# Designing a minibinder against alkylmercury lyase

Target, alkylmercury lyase from Mycobacteriaceae (possibly a single domain): MTSPARYAHHWHMRVEIVYVEGCPNWREAGAHLGAAAAGLVDVEITYRRVATDDEAAALSFAGSPTILVDGIDAFDDAVPAMELACRLYQTDAGLMGLPTVTQLAEALRRRLPID

Starting binder, 67 residues: NIKKVDKETLKMIKRAVKQMKRFKVEEDEQEDIVREMLKDYGILDEKIIDEMIKYFIDEGLIEPKKN

The predicted pose of the binder on its target:
């Protein structure tokens, strides 16, 4: 029996989908994130709507949807957006408005604690 | 009519089109990518789409499809 203390008490991952309601794809991005997190324990997924340029500028926002893992964008190529904007992701299928399940799963795995 | 598109929506689309330049998209693919982007926003009227493509070309944000 593996020790739950080494696994459970060190990790609680907070993943936040930051979105603009008028941009497409944030709901589907949530579905992709849910699938990507399915094998992980203690992943909390929440949504945060931004409605104004000032709100976008005040957050770690790189266009809708932005995926934050513990406050940090899931993707190394993120570029801050100081205004309301919809985001493009490079995927195996080309430029898309959301990341793939595989991209999100990989991004989450990179953020798993090593302790 | 492009003037019927909500101003905030147009602003967000323009920003997404500018973002495309960061990805080194082939010039002959840019128009197709933006057309699919517009459909994601629920812009399905082909006349409005054509007008928006022309607008983005005139603004220098995308290159016209050569054939």
């Amino acid at each position: 029996m593996t020790s739950p203390a080494r696994y459970a008490h060190h990790w609680h991952m907070r993943v936040e989908i930051v979105y603009v309601e008028g941009c497409p794809n944030w709901r589907e991005a949530g579905a992709h994130l849910g699938a990507a997190a399915a094998g992980l324990v203690d992943v909390e997924i929440t949504y945060r709507r931004v409605a104004t340029d000032d709100e976008a500028a005040a957050l770690s926002f790189a266009g809708s949807p932005t995926i934050l893992v513990d406050g940090i964008d899931a993707f190394d190529d993120a570029v801050p957006a100081m205004e309301l904007a919809c985001r493009l992701y490079q995927t195996d299928a080309g430029l898309m408005g959301l990341p793939t399940v595989t991209q999100l799963a990989e991004a989450l795995r990179r953020r798993l604690p090593i302790d | 009519n492009i003037k019927k598109v909500d101003k905030e929506t147009l602003k967000m689309i323009k920003r997404a089109v500018k973002q495309m330049k960061r990805f080194k998209v082939e010039e002959d693919e840019q128009e197709d990518i933006v057309r699919e982007m517009l459909k994601d926003y629920g812009i399905l009227d082909e006349k409005i789409i054509d007008e928006m493509i022309k607008y983005f070309i005139d603004e220098g944000l995308i290159e016209p499809k050569k054939n």

The site consisted mostly of target loops, around Val20 to Asn25 and Val79 to Leu95. The binder faced it with helix 1 (Met12, Arg15, Gln19, Arg22), the following loop (Phe23) and helix 2 (Met37, Asp40, Tyr41).

All structures here were modeled, and all binding outcomes were predicted from them rather than measured. Each design was made from, and compared with, the best sequence so far, called the template. Mutations always refer to the binder.

## 1. F23M

In the F23M variant, predicted recognition of the target was poorer than in the template. Phe23 had rested against target Leu88, Gln90 and Leu95, whereas the variant had no reliable pose. Flexible methionine may have been a poor substitute for a flat ring.

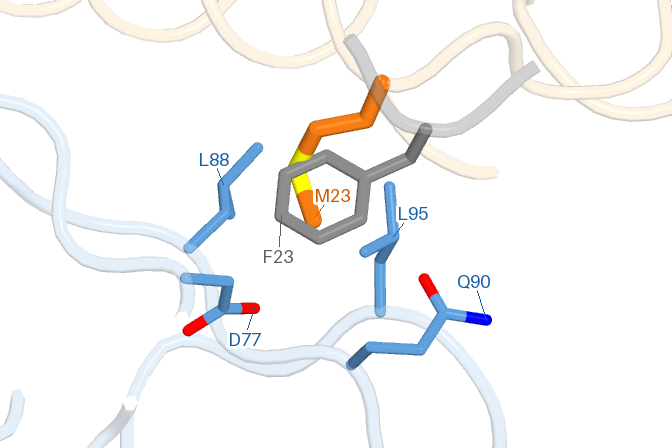
F23M near target Leu88, Gln90 and Leu95, with the old side chain gray, the new one orange and target residues blue. Throughout, dashed lines are the polar contacts of just the one model drawn; a bond that most other predictions lack is treated as absent in the text.

## 2. E26K

E26K seemed to leave modeled complex formation unaffected. Neither side chain at this loop position made lasting contact with the target, which probably explains why reversing the charge mattered little. Binder Arg15 gained contact with target Leu84, but the template stayed.

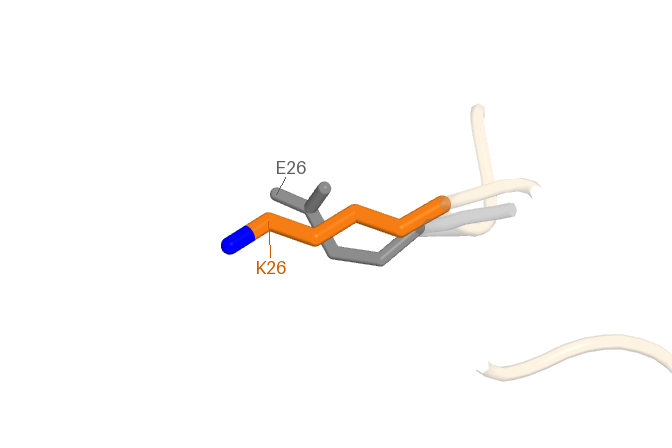
E26K, with no target residue close enough to draw.

## 3. E8H/D40P

With E8H/D40P, predicted binding held steady. Position 8 in helix 1 had no stable target contact before or after. In helix 2, Pro40 lay against target Pro24 as Asp40 had, suggesting that this contact did not require a charge.

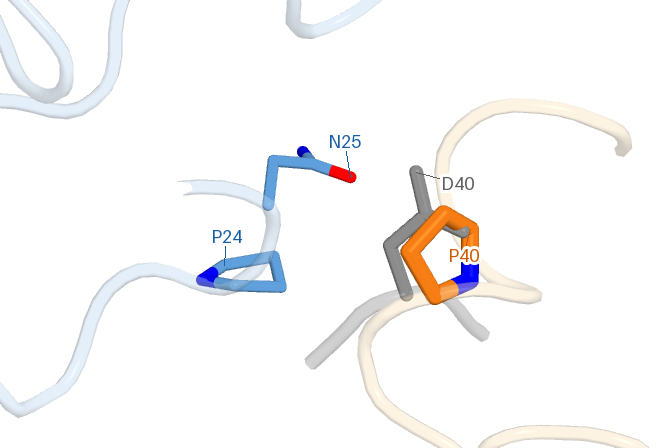
D40P beside target Pro24 and Asn25.

## 4. R22I

For predicted binding, R22I was detrimental. Arg22 had leaned on target Val79, and with isoleucine the complex could not be modeled confidently. The shorter, branched side chain may have lacked the necessary reach.

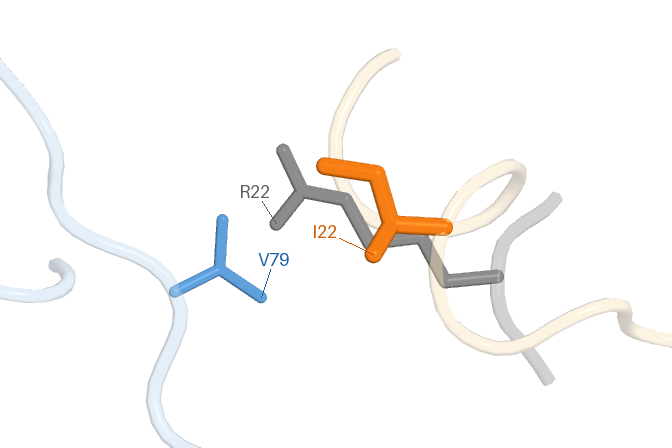
R22I near target Val79.

## 5. D40I

The model suggested that D40I hindered recognition of the target. Asp40 had touched target Pro24, but the variant gave no dependable pose to compare. Since proline had been tolerated here, isoleucine's bulk was a likelier cause than the lost charge.

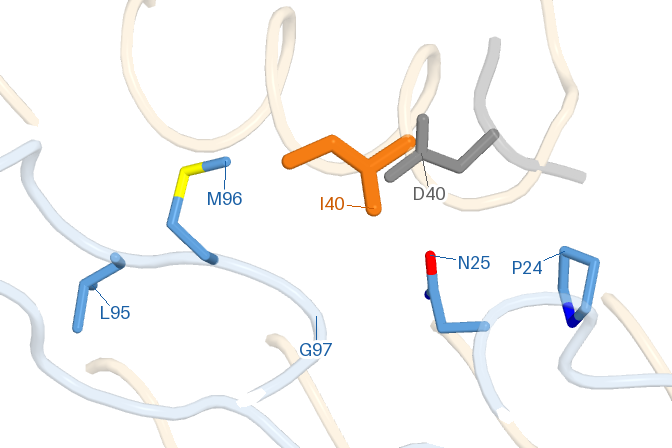
D40I near target Pro24, Asn25 and Leu95.

## 6. R15E/M20T

In the R15E/M20T variant, predicted recognition fell below the template's. Arg15 had contacted target Ala85, while Met20 had grazed target Leu88 and Leu95. One mutation reversed a charge and the other shortened a nonpolar side chain. The resulting pose was uncertain, and neither could be blamed individually.

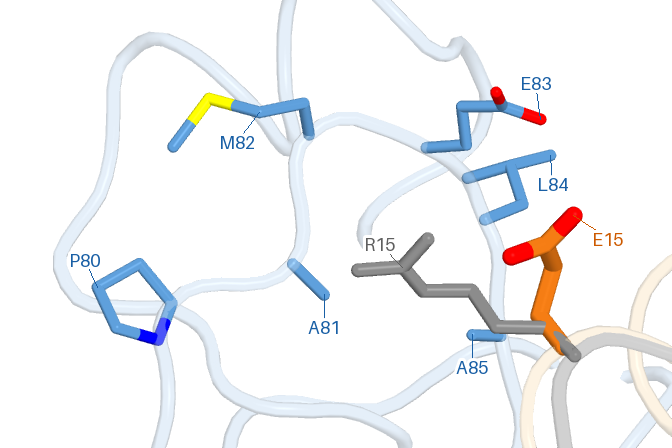
R15E near target Glu83, Leu84 and Ala85.

## 7. R15H/F23N

R15H/F23N seemed to disfavor complex formation in the model. Histidine shortened the side chain facing target Ala85, and asparagine put a small polar group beside target Leu88 and Leu95. No trustworthy pose emerged, and either mutation could have been responsible.

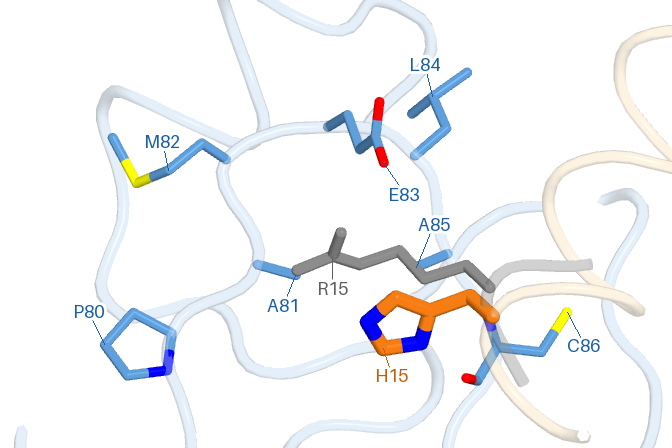
R15H near target Glu83, Leu84 and Ala85.

## 8. M12L/R22Y

With M12L/R22Y, predicted binding rose sharply, and this design became the template. Leu12 kept methionine's contacts with target Gly22, Cys23, Leu84 and Cys86, while trading Val20 for Ala85. Tyr22 took over from arginine against target Val79.

Leucine favors helices and is less flexible than methionine, and tyrosine offers a broad face for a valine to lie on. Either could have helped, but the gain belonged to the pair.

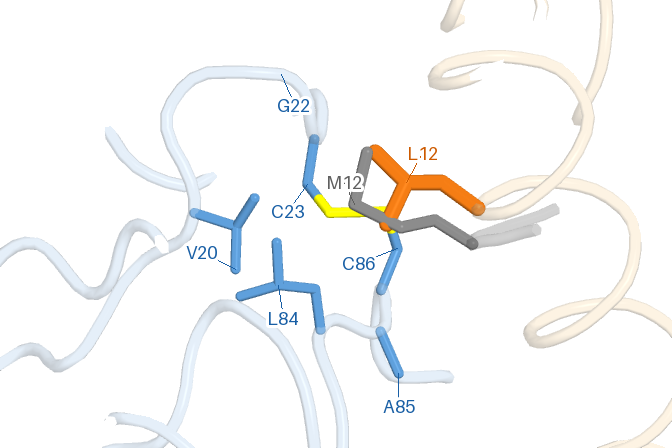
M12L among target Val20, Gly22, Cys23, Leu84, Ala85 and Cys86.

## 9. F23L

F23L was detrimental to predicted binding. Leucine still met target Leu88 and Leu95 but lost Gln90. As with methionine, hydrophobicity alone appeared insufficient, perhaps because the ring covered more of the patch.

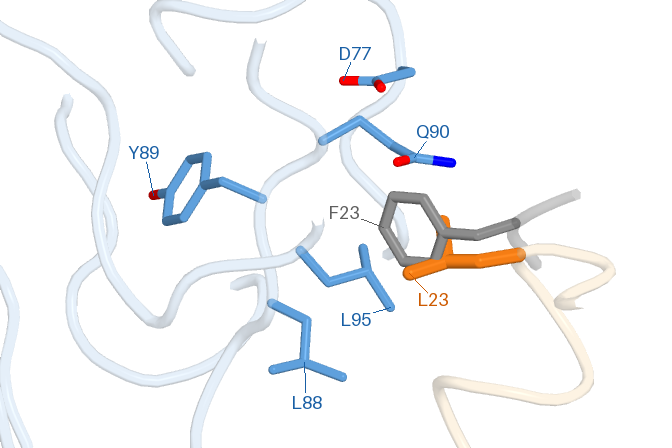
F23L near target Leu88, Gln90 and Leu95.

## 10. M20F

According to the model, M20F did not affect recognition. Phe20 settled against target Leu88 and Leu95, which methionine had only brushed. Closer contact brought no clear benefit, so Met20 stayed.

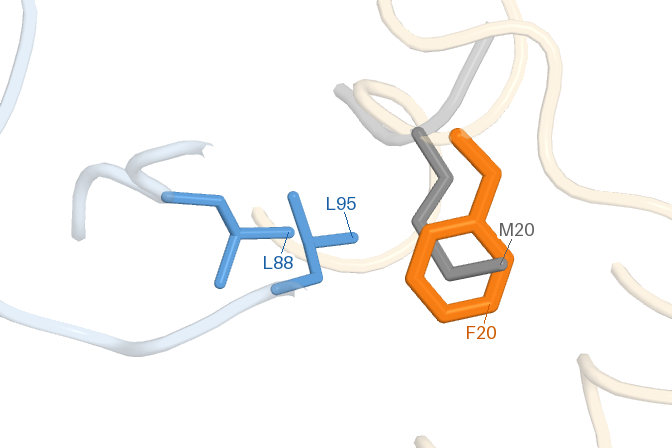
M20F beside target Leu88 and Leu95.

## 11. F23E

In the F23E variant, predicted recognition was far poorer than in the template. The ring that had covered target Leu88, Gln90 and Leu95 was gone, and no reliable pose remained. A carboxylate would probably pay heavily for shedding water beside those leucines.

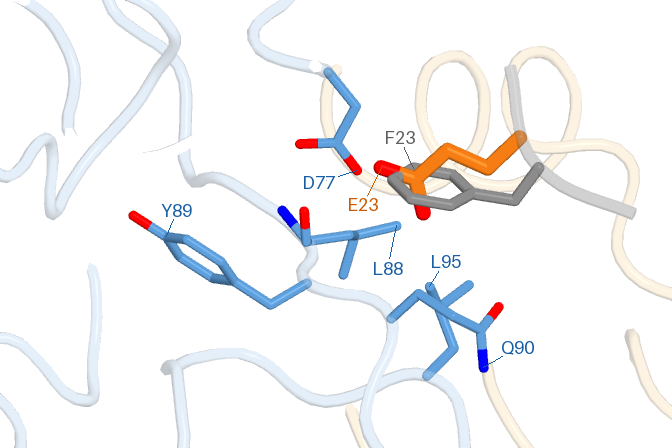
F23E laid onto the earlier design's pose, near target Asp77, Leu88, Gln90 and Leu95.

## 12. Y41F

Y41F seemed to favor modeled complex formation and was carried into the template. Both rings lay against target Pro24 and Cys86, so the contacts did not explain the gain. Possibly the tyrosine hydroxyl had been partly buried without a good partner.

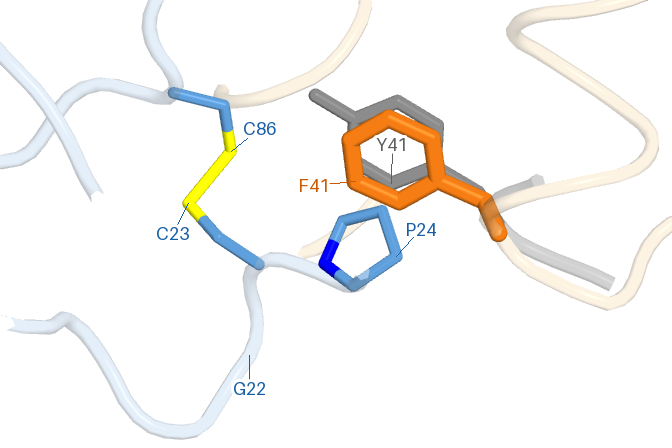
Y41F beside target Gly22, Cys23, Pro24 and Cys86.

## 13. M20Y

With M20Y, predicted binding dropped steeply. In this template Met20 rested on target Leu95, whereas Tyr20 only skimmed Leu88 and Leu95. Phenylalanine had been tolerated in the previous template, so the hydroxyl, rather than the ring, was the likely problem.

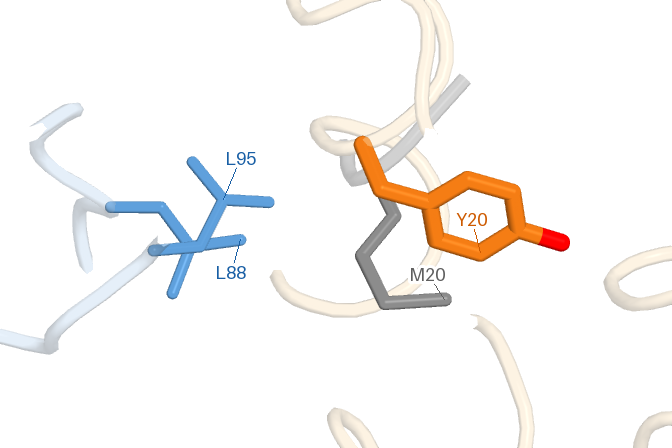
M20Y near target Leu88 and Leu95.

## 14. F23M/M37A

For predicted binding, F23M/M37A was strongly detrimental. Met23 kept target Leu88 and Leu95 but lost Gln90, and Ala37 hardly reached Leu88. Binder Gln19 also lost its contact with target Arg87 and its hydrogen bond to the Leu88 backbone.

New contacts elsewhere, including a backbone hydrogen bond between binder Leu12 and target Cys86, did not compensate. Thinner packing around target Leu88 was a plausible cause, although M37A's share remained unknown.

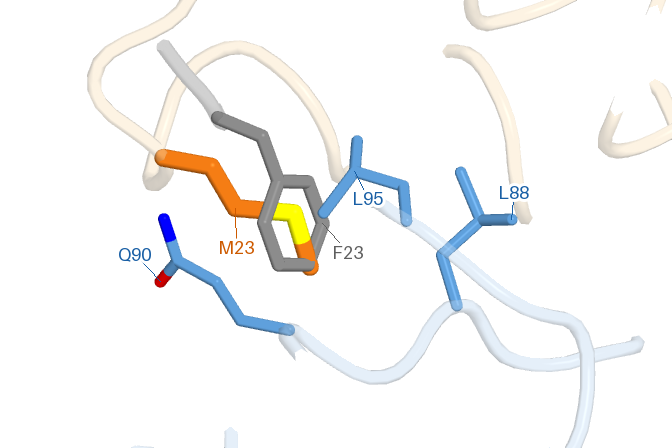
F23M near target Leu88, Gln90 and Leu95.

## 15. L12W/Q19R

The model suggested that L12W/Q19R greatly hindered recognition. Trp12 kept leucine's partners and added target Val20. Gln19 had hydrogen-bonded to the backbone of target Cys86 and Leu88, while Arg19 turned to the Val79 backbone and lay against Val79 and Ala81. This design alone could not separate possible crowding at position 12 from the rearrangement at 19.

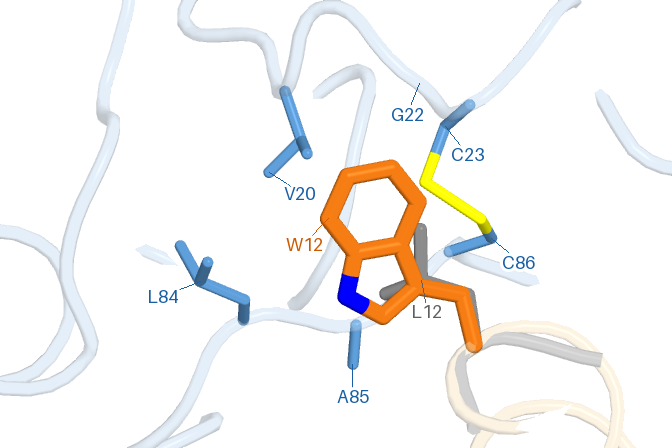
L12W among target Val20, Gly22, Cys23, Leu84 and Cys86.

## 16. Q19R

In the Q19R variant, predicted recognition improved over the template, which it replaced. Arg19 exchanged glutamine's hydrogen bonds for bonds to the backbone of target Ala62 and Val79, and binder Met20 gained contact with target Leu88. Arginine's length and multiple donors probably suited these backbone carbonyls.

The comparison also pinned the loss in design 15 on L12W. Tryptophan had touched more of the target but was presumably too bulky.

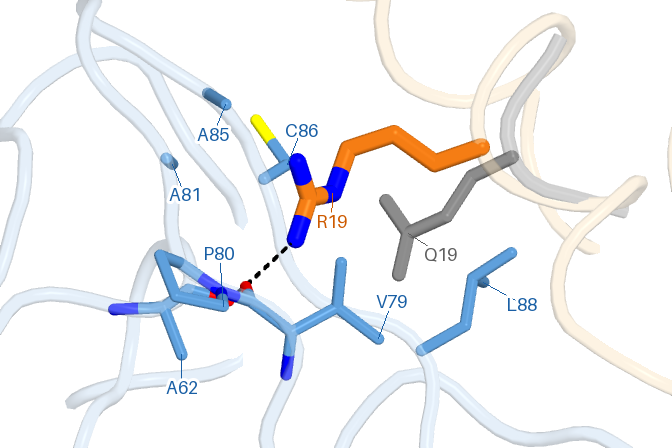
Q19R near target Ala62, Val79, Cys86 and Leu88.

## 17. K24P

K24P seemed to leave modeled complex formation unchanged. Lysine and proline each only grazed target Gln90. This peripheral loop position apparently accepted a stiffer residue, and Lys24 was retained.

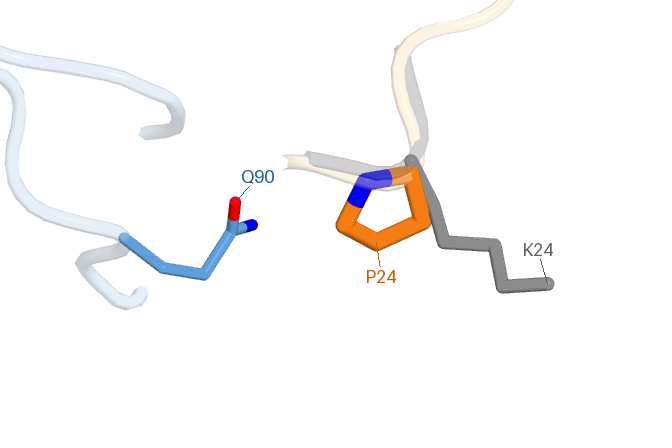
K24P near target Gln90.

## 18. L12A

With L12A, predicted binding fell sharply. Alanine lost leucine's packing against target Gly22, Cys23, Leu84 and Cys86, instead touching Ala85 and forming a backbone hydrogen bond with Cys86. New contacts from binder Ala16 and Arg19 did not make up for it. Taken with tryptophan, this suggested a space suited to a medium-sized side chain.

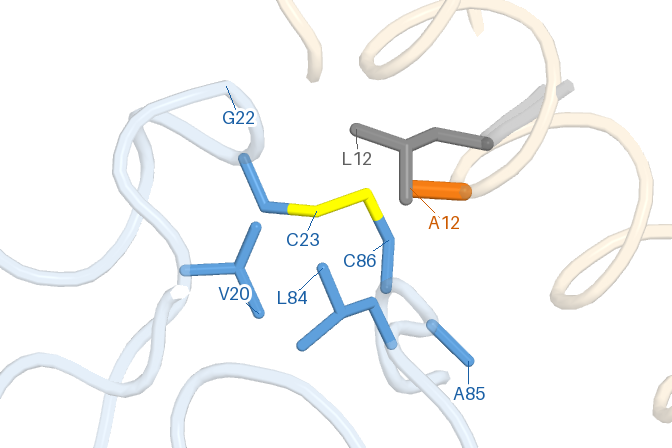
L12A near target Gly22, Cys23, Leu84, Ala85 and Cys86.

## The best design

Design 16 carried M12L/Q19R/R22Y/Y41F and was predicted to bind far better than the starting binder, with a confidently modeled interface.

Final sequence: NIKKVDKETLKLIKRAVKRMKYFKVEEDEQEDIVREMLKDFGILDEKIIDEMIKYFIDEGLIEPKKN

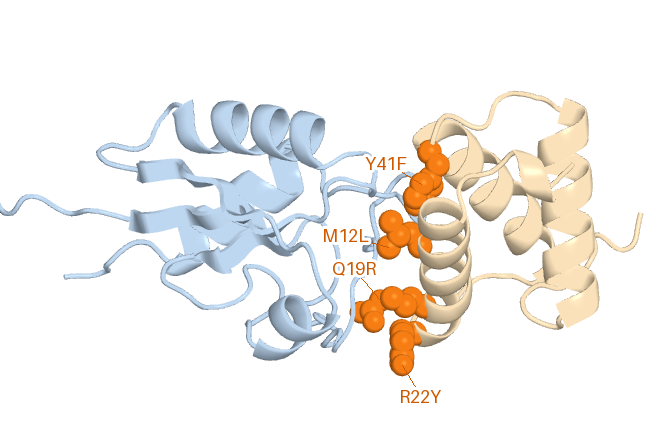
The final complex, with the target pale blue, the binder pale orange and side chains that differ from the start as orange spheres.

## What this target wants from a binder

The predictions favored nonpolar side chains of the right size and shape. These were leucine at binder position 12 against target Gly22, Cys23, Leu84 and Cys86, phenylalanine at 23 across target Leu88, Gln90 and Leu95, and phenylalanine at 41 against target Pro24 and Cys86. Tyr22, on target Val79, was favored together with Leu12. Binder Met20, Ile33 and Met37 completed the packing around target Leu88 and Leu95.

Among polar contacts, the predictions favored arginine at 19, bonding to the backbone of target Ala62 and Val79. In the final model, binder Arg15 formed salt bridges with target Asp53 and Glu83, and binder Asp40 hydrogen-bonded to target Asn25. Arg15 was never mutated alone, so its importance remained an inference.

The predictions argued against alanine or tryptophan at 12, tyrosine at 20, isoleucine at 22 or 40, and every tested replacement of Phe23, especially glutamate. Mutations at the peripheral positions 8, 24 and 26 appeared to matter little.